The target was a DUF3010 family protein from Prolixibacteraceae: MRTCGIEIVNDTALLLCIEKNENGNVEINRLSAKIKLEEPDNSVHVKEFAATIYACLDEINADAIAILKRQSKGQFSAGALSFKIESVIQCYPNKDVRIVAPATVKAFLRKNPIQIQAKYKYQENALNAAHFSMG

The starting antibody Fv, with heavy (H:) and light (L:) chains each numbered sequentially and unprefixed residues denoting the target: VH: QVQLQQWGAGLLKPSETLSLTCGVYGESVRFQPWSWVRQPPGKRLEWIGEIANPGVATYHPSLKSRVTISLDMSKNQFSLNLTSVTAADTAVYFCARPSISNSDDFPPWGQGTLVTVSS VL: DIQMTQSPSFVSASVGDRVTITCRASQGIETYLAWYQQKPGKAPKLVIYAASKLQSGVPSRFSGSGSGTEFTLTISSLQPEDFATYYCQHNDENTSFGQGTKLEIK

A model of the two together, with the target as the first chain:
């Protein structure tokens, strides 16, 4: 079983995959990505961003895909851009994409502690979403 | 397994542009940030920068004005350009993939290219 | 930017010795620290990640500890192949290496 967790920070989508090996242990898969939406008012760049994300998700071929929900504080320009990125990812045609609340993920992790740690701090939240999605 | 092989000219004159390319085999360059690191002779490793996707790069502040890292999706390669070189840029240059998987036995680095800037 | 400072800069030791190398971060970095081993003319190899996790394929005589701002790499019984330079690195968007610790045979 392979799951993909996604965190959106400003103009960037951070993807991280985990999977169970033959022994039932969870491992971080080497398929991860940082994908930025450049020039968000330019439809060519939005289409290129979408194509890149969808190609990544196709190759990852996860059983579950989850985006960590952004806090809706309509005060931030980067916040508005992150919802555009979220929408583009939700339009992925080949698998359902869930939006998961950070509080729900945190409560789950308290009851089901993660046994592994991301190697880079910027991957931590995506790892948590992926672990939550593995159930 | 992911393997990295790098190439480019290793002897430069001052003010020239250093240009190195790293070929990625066994994985698409669209995954994971890709890094350049250098090591002057007898000195410490210096992180140069990394690139996540075309046009999305982060550079060490001391090099930011002179460095460009690029991805070529069609060739599955990434590259380093460092302009206006001086003797201080003499180093072994490595391309690298950050070690993400906790099951990788040999996280991939390129073989290294000695770049010498003559006087 | 977070600065990584290693000590000592140089260790002279014999096969079988226990060696401890320290790394300090200018700010708290939780456990997002890696240790690399580098032999002359070779690319660095990852030894420890997440401050204390042993990288696959690395001998169990290597161990790491610490959190926050202070970290250690320990080699419990030096082998001939362990003589190398060791670097710590903060693993986040603003990555930096420590200045290195050279471990030489006595």
């Amino acid at each position: 079983m392979r799951t993909c967790g996604i965190e959106i920070v400003n103009d960037t989508a951070l993807l991280l995959c985990i999977e169970k090996n033959e022994n039932g242990n969870v491992e971080i898969n080497r398929l991860s990505a940082k994908i930025k939406l450049e020039e968000p008012d330019n439809s060519v760049h939005v289409k290129e961003f979408a194509a890149t994300i969808y190609a990544c998700l196709d190759e990852i071929n996860a059983d579950a895909i989850a985006i960590l929900k952004r806090q809706s504080k309509g005060q931030f320009s980067a916040g508005a851009l992150s919802f555009k990125i979220e929408s583009v990812i939700q339009c992925y045609p080949n698998k359902d994409v869930r939006i998961v609340a950070p509080a729900t993920v945190k409560a789950f992790l308290r009851k089901n502690p993660i046994q592994i740690q991301a190697k880079y701090k910027y991957q931590e939240n995506a790892l948590n979403a992926a672990h939550f999605s593995m159930g | 397994q992911v393997q990295l092989q790098q190439w480019g000219a290793g002897l430069l004159k001052p003010s020239e542009t250093l240009s190195l390319t790293c070929g990625v085999y066994g994985e698409s360059v669209r995954f994971q940030p890709w890094s350049w690191v250098r090591q002057p002779p007898g000195k410490r490793l210096e992180w140069i920068g990394e690139i996540a996707n075309p046009g999305v790069a982060t550079y060490h502040p001391s090099l930011k004005s002179r460095v460009t890292i690029s991805l070529d999706m069609s060739k599955n390669q990434f590259s380093l350009n460092l302009t206006s070189v001086t003797a201080a840029d003499t180093a072994v240059y490595f391309c690298a993939r950050p070690s993400i998987s906790n099951s990788d036995d040999f996280p991939p680095w390129g073989q290294g290219t000695l770049v010498t800037v003559s006087s | 930017d977070i600065q990584m400072t290693q000590s000592p800069s140089f260790v002279s030791a014999s096969v079988g010795d226990r060696v401890t190398i320290t790394c300090r971060a200018s700010q708290g970095i939780e456990t997002y620290l890696a240790w690399y081993q580098q032999k002359p003319g070779k690319a660095p190899k990852l030894v420890i990640y997440a401050a204390s996790k042993l990288q696959s394929g690395v001998p169990s005589r290597f161990s790491g500890s610490g959190s926050g701002t202070e970290f250690t790499l320990t080699i419990s019984s030096l082998q001939p192949e362990d003589f190398a330079t060791y670097y710590c690195q903060h693993n986040d968007e603003n990555t930096s290496f420590g200045q290195g610790t050279k471990l030489e045979i006595k």

All structures and binding effects were computed, not measured.

## Variant 1

H:Glu27 in CDR-H1, which only grazed target Arg30, was changed to Trp. When this substitution was modeled, the complex was essentially unaffected. The indole packed against Arg30, and L:Glu93 gained a salt bridge to Lys34, but added contact brought no clear benefit. The starting design remained the template.

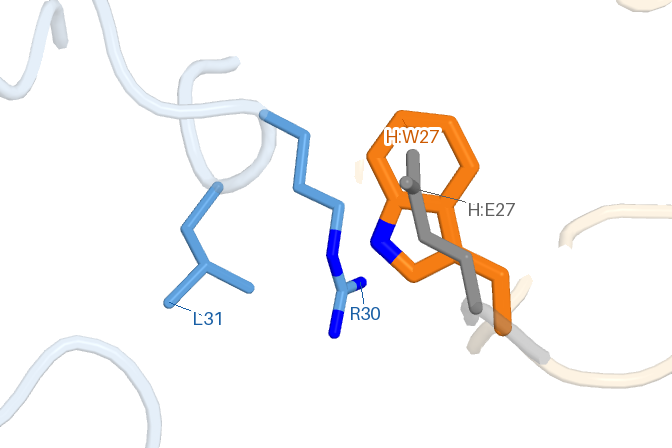
H:Glu27 to Trp beside target Arg30 and Leu31, with the old side chain gray, the new one orange and target residues blue. Here and below, any dashes link polar atoms that lie close in one sampled model; some don't hold up in repeat predictions, and the text doesn't count them.

## Variant 2

This variant combined H:Gln32 to Tyr, H:Val56 to Gln, H:Arg97 to Asn and L:Tyr32 to Leu. H:Gln32 and H:Arg97 had hydrogen-bonded to the target's Arg30 backbone, and H:Gln32 also to Ser32. H:Val56 had touched Lys36, while L:Tyr32 lay against Gln117, Tyr120 and Lys121 and hydrogen-bonded to Glu124.

Under these substitutions, predicted affinity fell sharply. No reliable binding geometry emerged. Losing the well-connected tyrosine plausibly contributed, but its effect was not isolated.

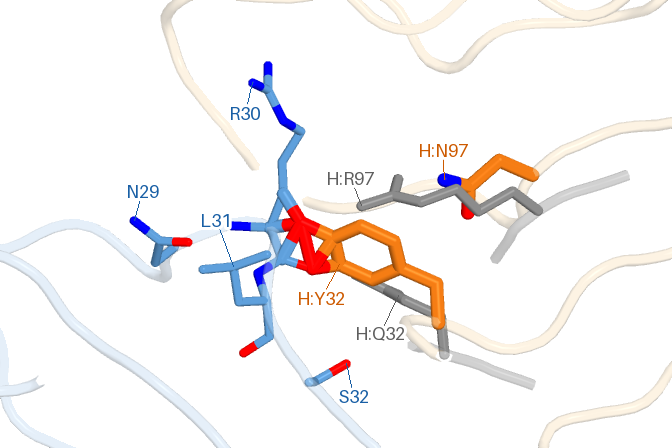
H:Gln32 to Tyr and H:Arg97 to Asn near target Asn29 through Ser32.

## Variant 3

The substitutions were H:Pro54 to Trp, H:Ser99 to Asp, L:Asp92 to Thr and L:Glu93 to Lys. H:Pro54 had brushed target Glu38, H:Ser99 had hydrogen-bonded to Lys119, and the CDR-L3 pair had rested on Lys121 and Tyr122, respectively.

The resulting binder was predicted to be looser than the template. H:Trp54 reached Ile35 and Thr52, and H:Asp99 formed a salt bridge with Lys119, but both light-chain positions lost steady contact. Making CDR-L3 more positive near target lysines may have outweighed the gains.

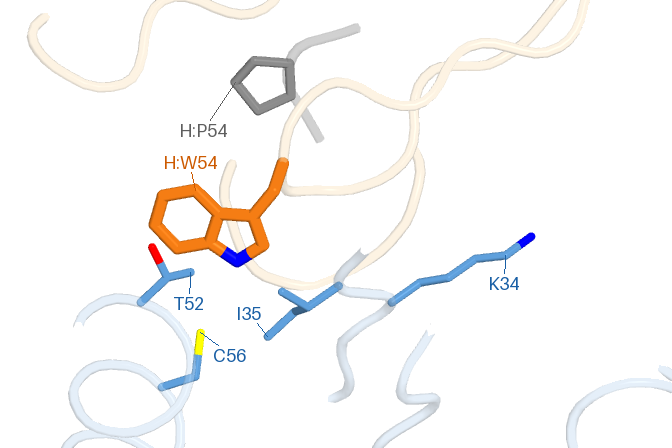
H:Pro54 to Trp near target Ile35 and Thr52, with the old binder superimposed on the new pose.

## Variant 4

H:Phe31 to Val came with H:Asn53 to Ile and L:Asn91 to Asp. The CDR-H1 phenylalanine had packed against target Leu31, Ser32, Cys56, Glu59 and Ile60. H:Asn53 had hydrogen-bonded to the Lys36 backbone, and L:Asn91 to the Lys119 and Lys121 backbone while touching Tyr120.

The thing to know about this combination is that it greatly weakened the predicted interaction. The complex could not be placed confidently. Valine probably could not fill the ring's space, and isoleucine has no side-chain hydrogen-bonding group.

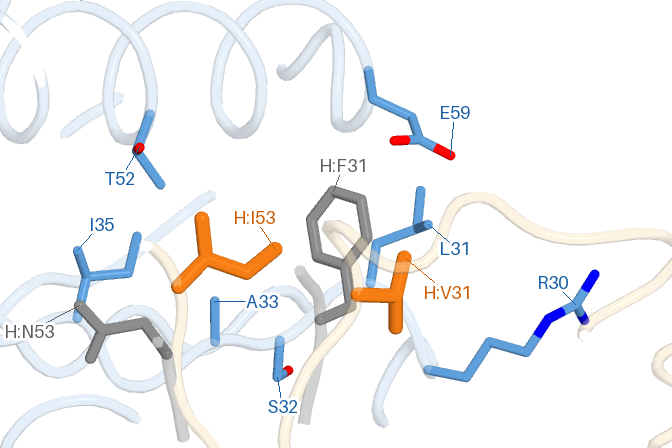
H:Phe31 to Val and H:Asn53 to Ile near target Leu31, Ser32, Ile35 and Glu59.

## Variant 5

This variant carried H:Arg30 to Phe, H:Asn53 to Glu, H:Arg97 to Gln and H:Ser99 to Trp. H:Arg30 had lain on the target helix at Ala55 and Cys56, forming a salt bridge with Glu59. The others had hydrogen-bonded to the Lys36 backbone, the Arg30 backbone and Lys119, respectively.

The predicted change in binding was a large decrease. No dependable pose was found, so disrupting several polar contacts together was only a plausible explanation.

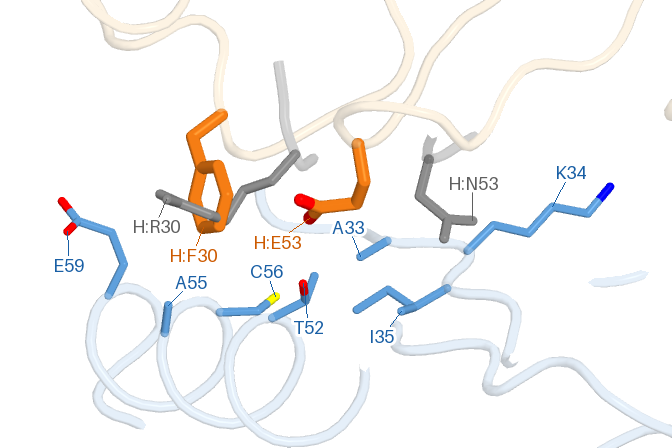
H:Asn53 to Glu and H:Arg30 to Phe near target Lys34, Ala55, Cys56 and Glu59.

## Variant 6

L:Asp92, which packed on target Lys121, was changed to Thr alone. When this was modeled, the complex was about as stable as before. Threonine hardly reached Lys121, and the hydrogen bond from H:Arg97 disappeared, suggesting that neither contact was essential. This substitution alone therefore did not explain variant 3, and the template was retained.

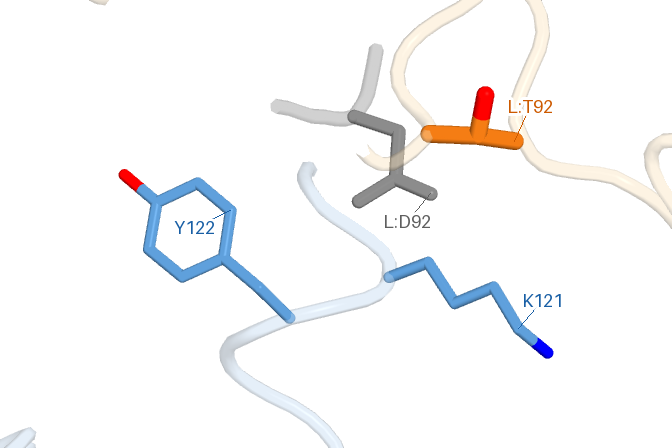
L:Asp92 to Thr beside target Lys121 and Tyr122.

## Variant 7

H:Arg30 to Phe was joined by H:Gln32 to Arg and H:Asn102 to Ser. The original residues had engaged, respectively, the target helix around Glu59, the loop at Arg30 and Ser32, and the strand at Glu27 and Ile28.

Under these substitutions, predicted affinity went down. H:Phe30 touched Thr52 but gave up the salt bridge. H:Arg32 kept a backbone hydrogen bond while bringing positive charge close to target Arg30, and H:Ser102 lost the bond to Ile28. Poorer charge matching and shorter reach probably contributed.

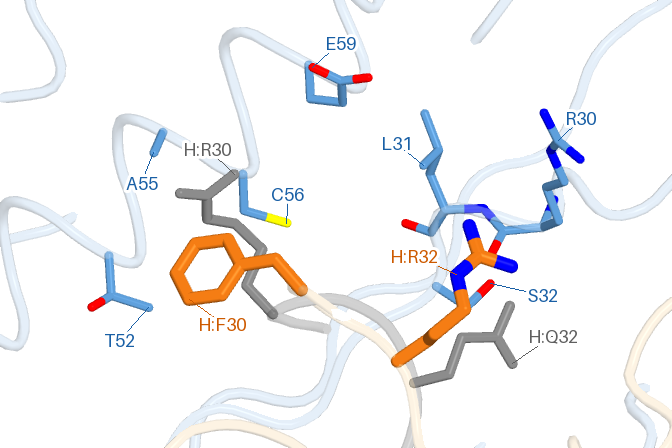
H:Gln32 to Arg and H:Arg30 to Phe near target Arg30, Thr52 and Glu59.

## Variant 8

The substitutions were H:Val29 to Phe, H:Val56 to Tyr and H:Ser99 to Asn. H:Val29 had made no persistent target contact, H:Val56 in CDR-H2 had touched Lys36, and H:Ser99 in CDR-H3 had hydrogen-bonded to Lys119.

This binder was predicted to be tighter and became the template. H:Tyr56 packed on Lys36 and Glu38 and hydrogen-bonded to His45, while H:Asn99 kept the Lys119 bond and added packing. H:Phe29 stayed off the target, but nearby H:Phe31 gained contacts with Ile35, Thr52 and the Lys34 backbone. Tyrosine's reach and a reseated CDR-H1 could both have helped.

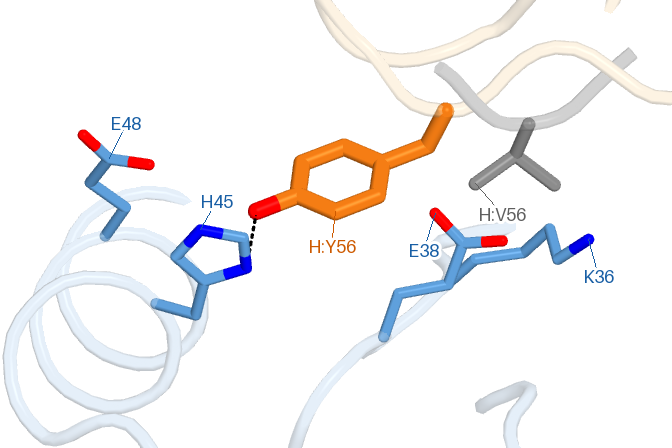
H:Val56 to Tyr near target Lys36, Glu38 and His45.

## Variant 9

This variant combined H:Phe31 to Thr, H:Tyr56 to Trp, L:Tyr32 to Phe and L:Asp92 to Pro. H:Phe31 had packed on target Ile35, Thr52 and Cys56. The tyrosines had hydrogen-bonded to His45 and Glu124, respectively, and L:Asp92 to the Tyr122 backbone.

What mattered was that these substitutions severely weakened the predicted interaction. No convincing pose remained. Removing the H:Phe31 ring and both tyrosine hydroxyls may have cost too much, and proline may have distorted CDR-L3.

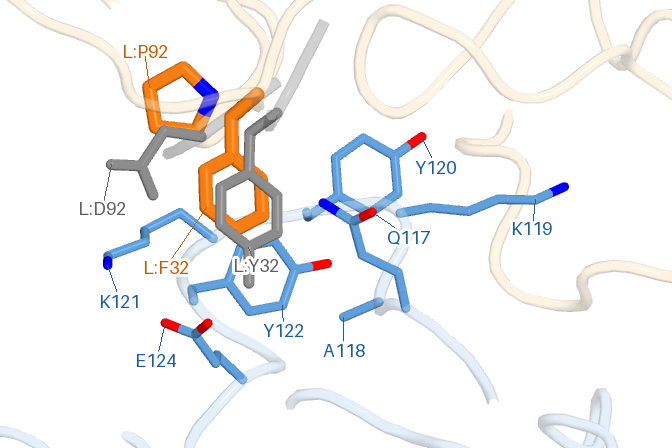
L:Tyr32 to Phe and L:Asp92 to Pro near target Tyr120, Lys121, Tyr122 and Glu124.

## Variant 10

H:Asn99 to His accompanied L:Tyr32 to Leu and L:Ala50 to Asp. The old residues had contacted, respectively, target Lys119, the helix start around Lys121 and Glu124, and Gln117.

The computed change in binding was a steep decrease, with the binder's position left uncertain. Every variant replacing L:Tyr32 fared this way, suggesting that it mattered, although other substitutions always came with it.

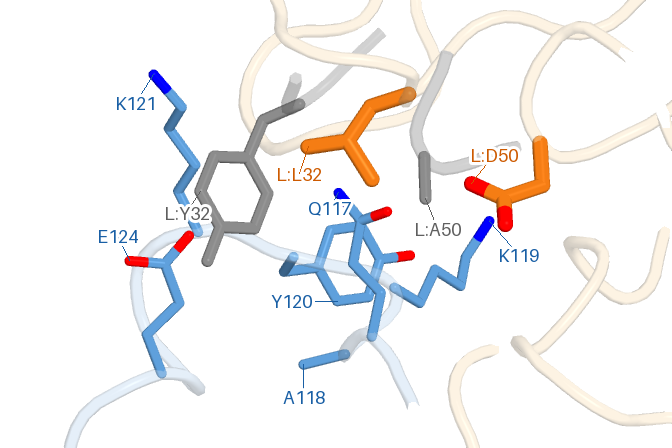
L:Tyr32 to Leu and L:Ala50 to Asp near target Gln117, Tyr120 and Glu124.

## Variant 11

The substitutions were H:Pro33 to Gln, H:Thr58 to Trp, H:Asn99 to Gln and L:Asp92 to Phe. H:Pro33 had packed on target Lys34, while the others had hydrogen-bonded to Lys36, Lys119 and the Tyr122 backbone, respectively.

When the set was modeled, complex stability changed little. H:Gln33 bonded to the Lys34 backbone, H:Trp58 packed on Lys34 and Lys36, and L:Phe92 lay against Lys121. The earlier hydrogen bonds were lost, so gains and losses may have canceled. The template stayed.

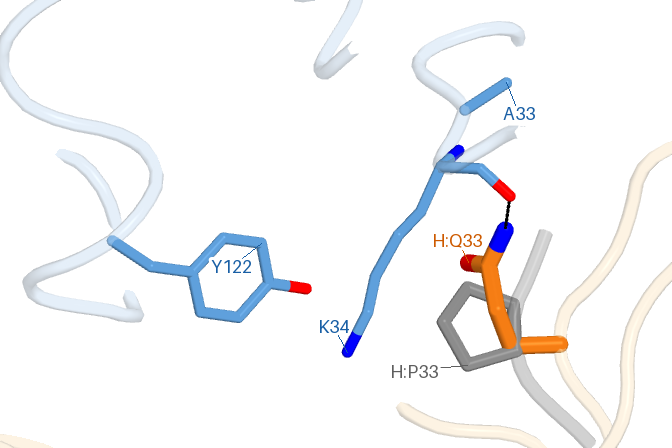
H:Pro33 to Gln near target Ala33, Lys34 and Tyr122.

## Variant 12

This variant carried H:Ala52 to Ser, H:Asn102 to Asp, L:Asn91 to Leu and L:Thr95 to Ser. H:Ala52 had skimmed target Lys34, and H:Asn102 had lain along Glu27 and Ile28. L:Asn91 had touched Tyr120 and paired with the Lys121 backbone, while L:Thr95 had no lasting contact.

Under these substitutions, predicted affinity went up, and all were carried forward. H:Asp102 added a hydrogen bond to the Ile28 backbone and a salt bridge to Lys119, which lost its bond to H:Asn99. H:Ser52 packed on Lys34, L:Leu91 preserved its predecessor's contacts, and L:Ser95 grazed Tyr120. The charge pair was a plausible contributor but was not tested alone.

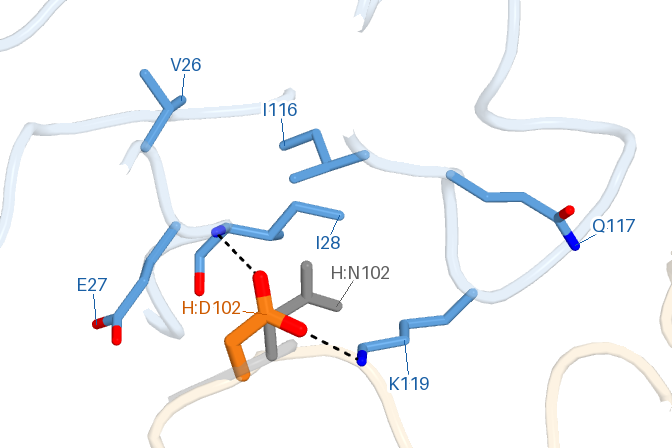
H:Asn102 to Asp near target Glu27, Ile28 and Lys119.

## Variant 13

H:Ser52 to Lys was combined with H:Pro54 to Ile and L:Glu93 to Asn. H:Ser52 had packed on target Lys34, L:Glu93 had formed a salt bridge with it, and H:Pro54 had lightly touched Glu38.

The binder was predicted to be far looser than the template, with no trustworthy pose. Placing a long cation beside Lys34 while removing an acidic partner probably caused crowding and repulsion.

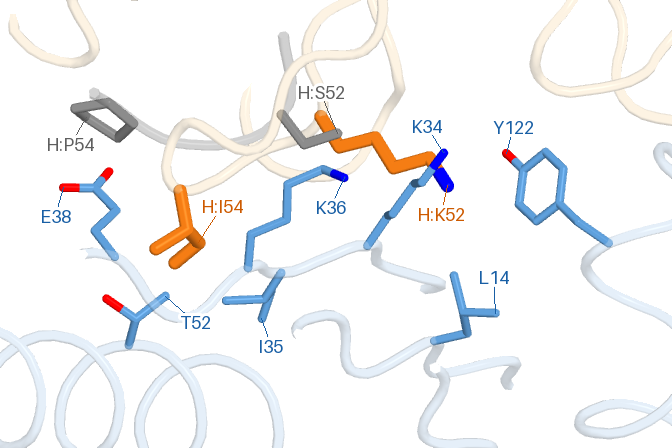
H:Pro54 to Ile and H:Ser52 to Lys near target Lys34, Lys36 and Glu38, with the variant superimposed on the earlier pose.

## Variant 14

L:Leu91 in CDR-L3, which packed on target Tyr120 and paired with the Lys121 backbone, was changed to Arg. The point to note is that this single substitution strengthened the predicted interaction, and it was kept. Arginine made the same contacts, while H:Ile100 gained packing on Ser32 and a backbone hydrogen bond to Gln123. It may have helped position CDR-H3, since its own contacts did not explain the gain.

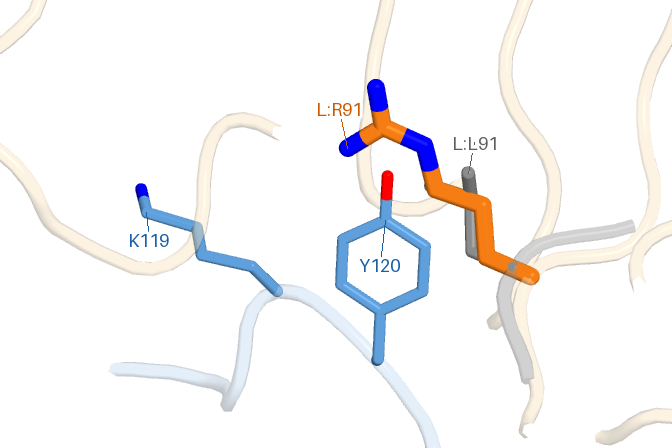
L:Leu91 to Arg beside target Lys119 and Tyr120.

## What the target wanted

Variant 14 was the best design overall, predicted to bind far better than the start, with a confidently modeled interface: VH: QVQLQQWGAGLLKPSETLSLTCGVYGESFRFQPWSWVRQPPGKRLEWIGEISNPGYATYHPSLKSRVTISLDMSKNQFSLNLTSVTAADTAVYFCARPNISDSDDFPPWGQGTLVTVSS VL: DIQMTQSPSFVSASVGDRVTITCRASQGIETYLAWYQQKPGKAPKLVIYAASKLQSGVPSRFSGSGSGTEFTLTISSLQPEDFATYYCQHRDENSSFGQGTKLEIK

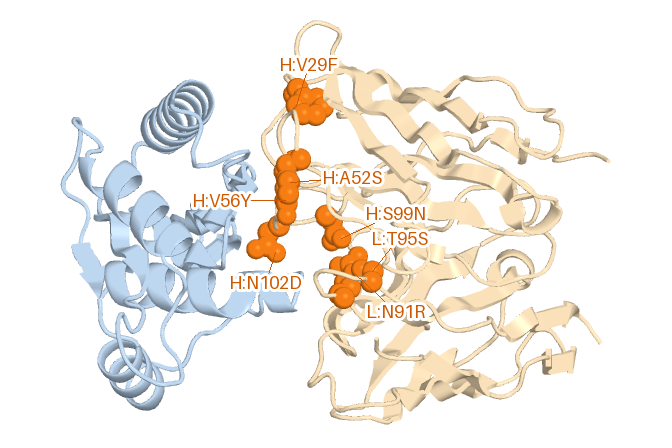
The final complex, with the target pale blue, the binder pale orange and side chains differing from the start as orange spheres.

The predictions favored aromatic rings at H:Phe31 against target Ile35, Thr52 and Cys56, at H:Tyr56 against Lys36, and at L:Tyr32 across Gln117, Tyr120 and Lys121, with its hydroxyl available to Glu124. Target Tyr120 was also covered by H:Pro98, H:Ile100 and L:Arg91, the only substitution shown to help on its own.

They also favored complementary charges: H:Glu50 and L:Glu93 for Lys34, H:Asp102 for Lys119, L:Glu30 for Lys121, and H:Arg30 for Glu59. Along the target strands, they favored a small residue at H:Ser52 and polar side chains at H:Asn53 and H:Asp102 that could bond to exposed backbone.

H:Glu27 and L:Asp92 each tolerated a replacement. The changes to avoid, inferred from combined substitutions, were replacing H:Phe31 or L:Tyr32, removing the salt bridges to Lys34 or Glu59, and adding positive charge beside target Lys34 or Arg30.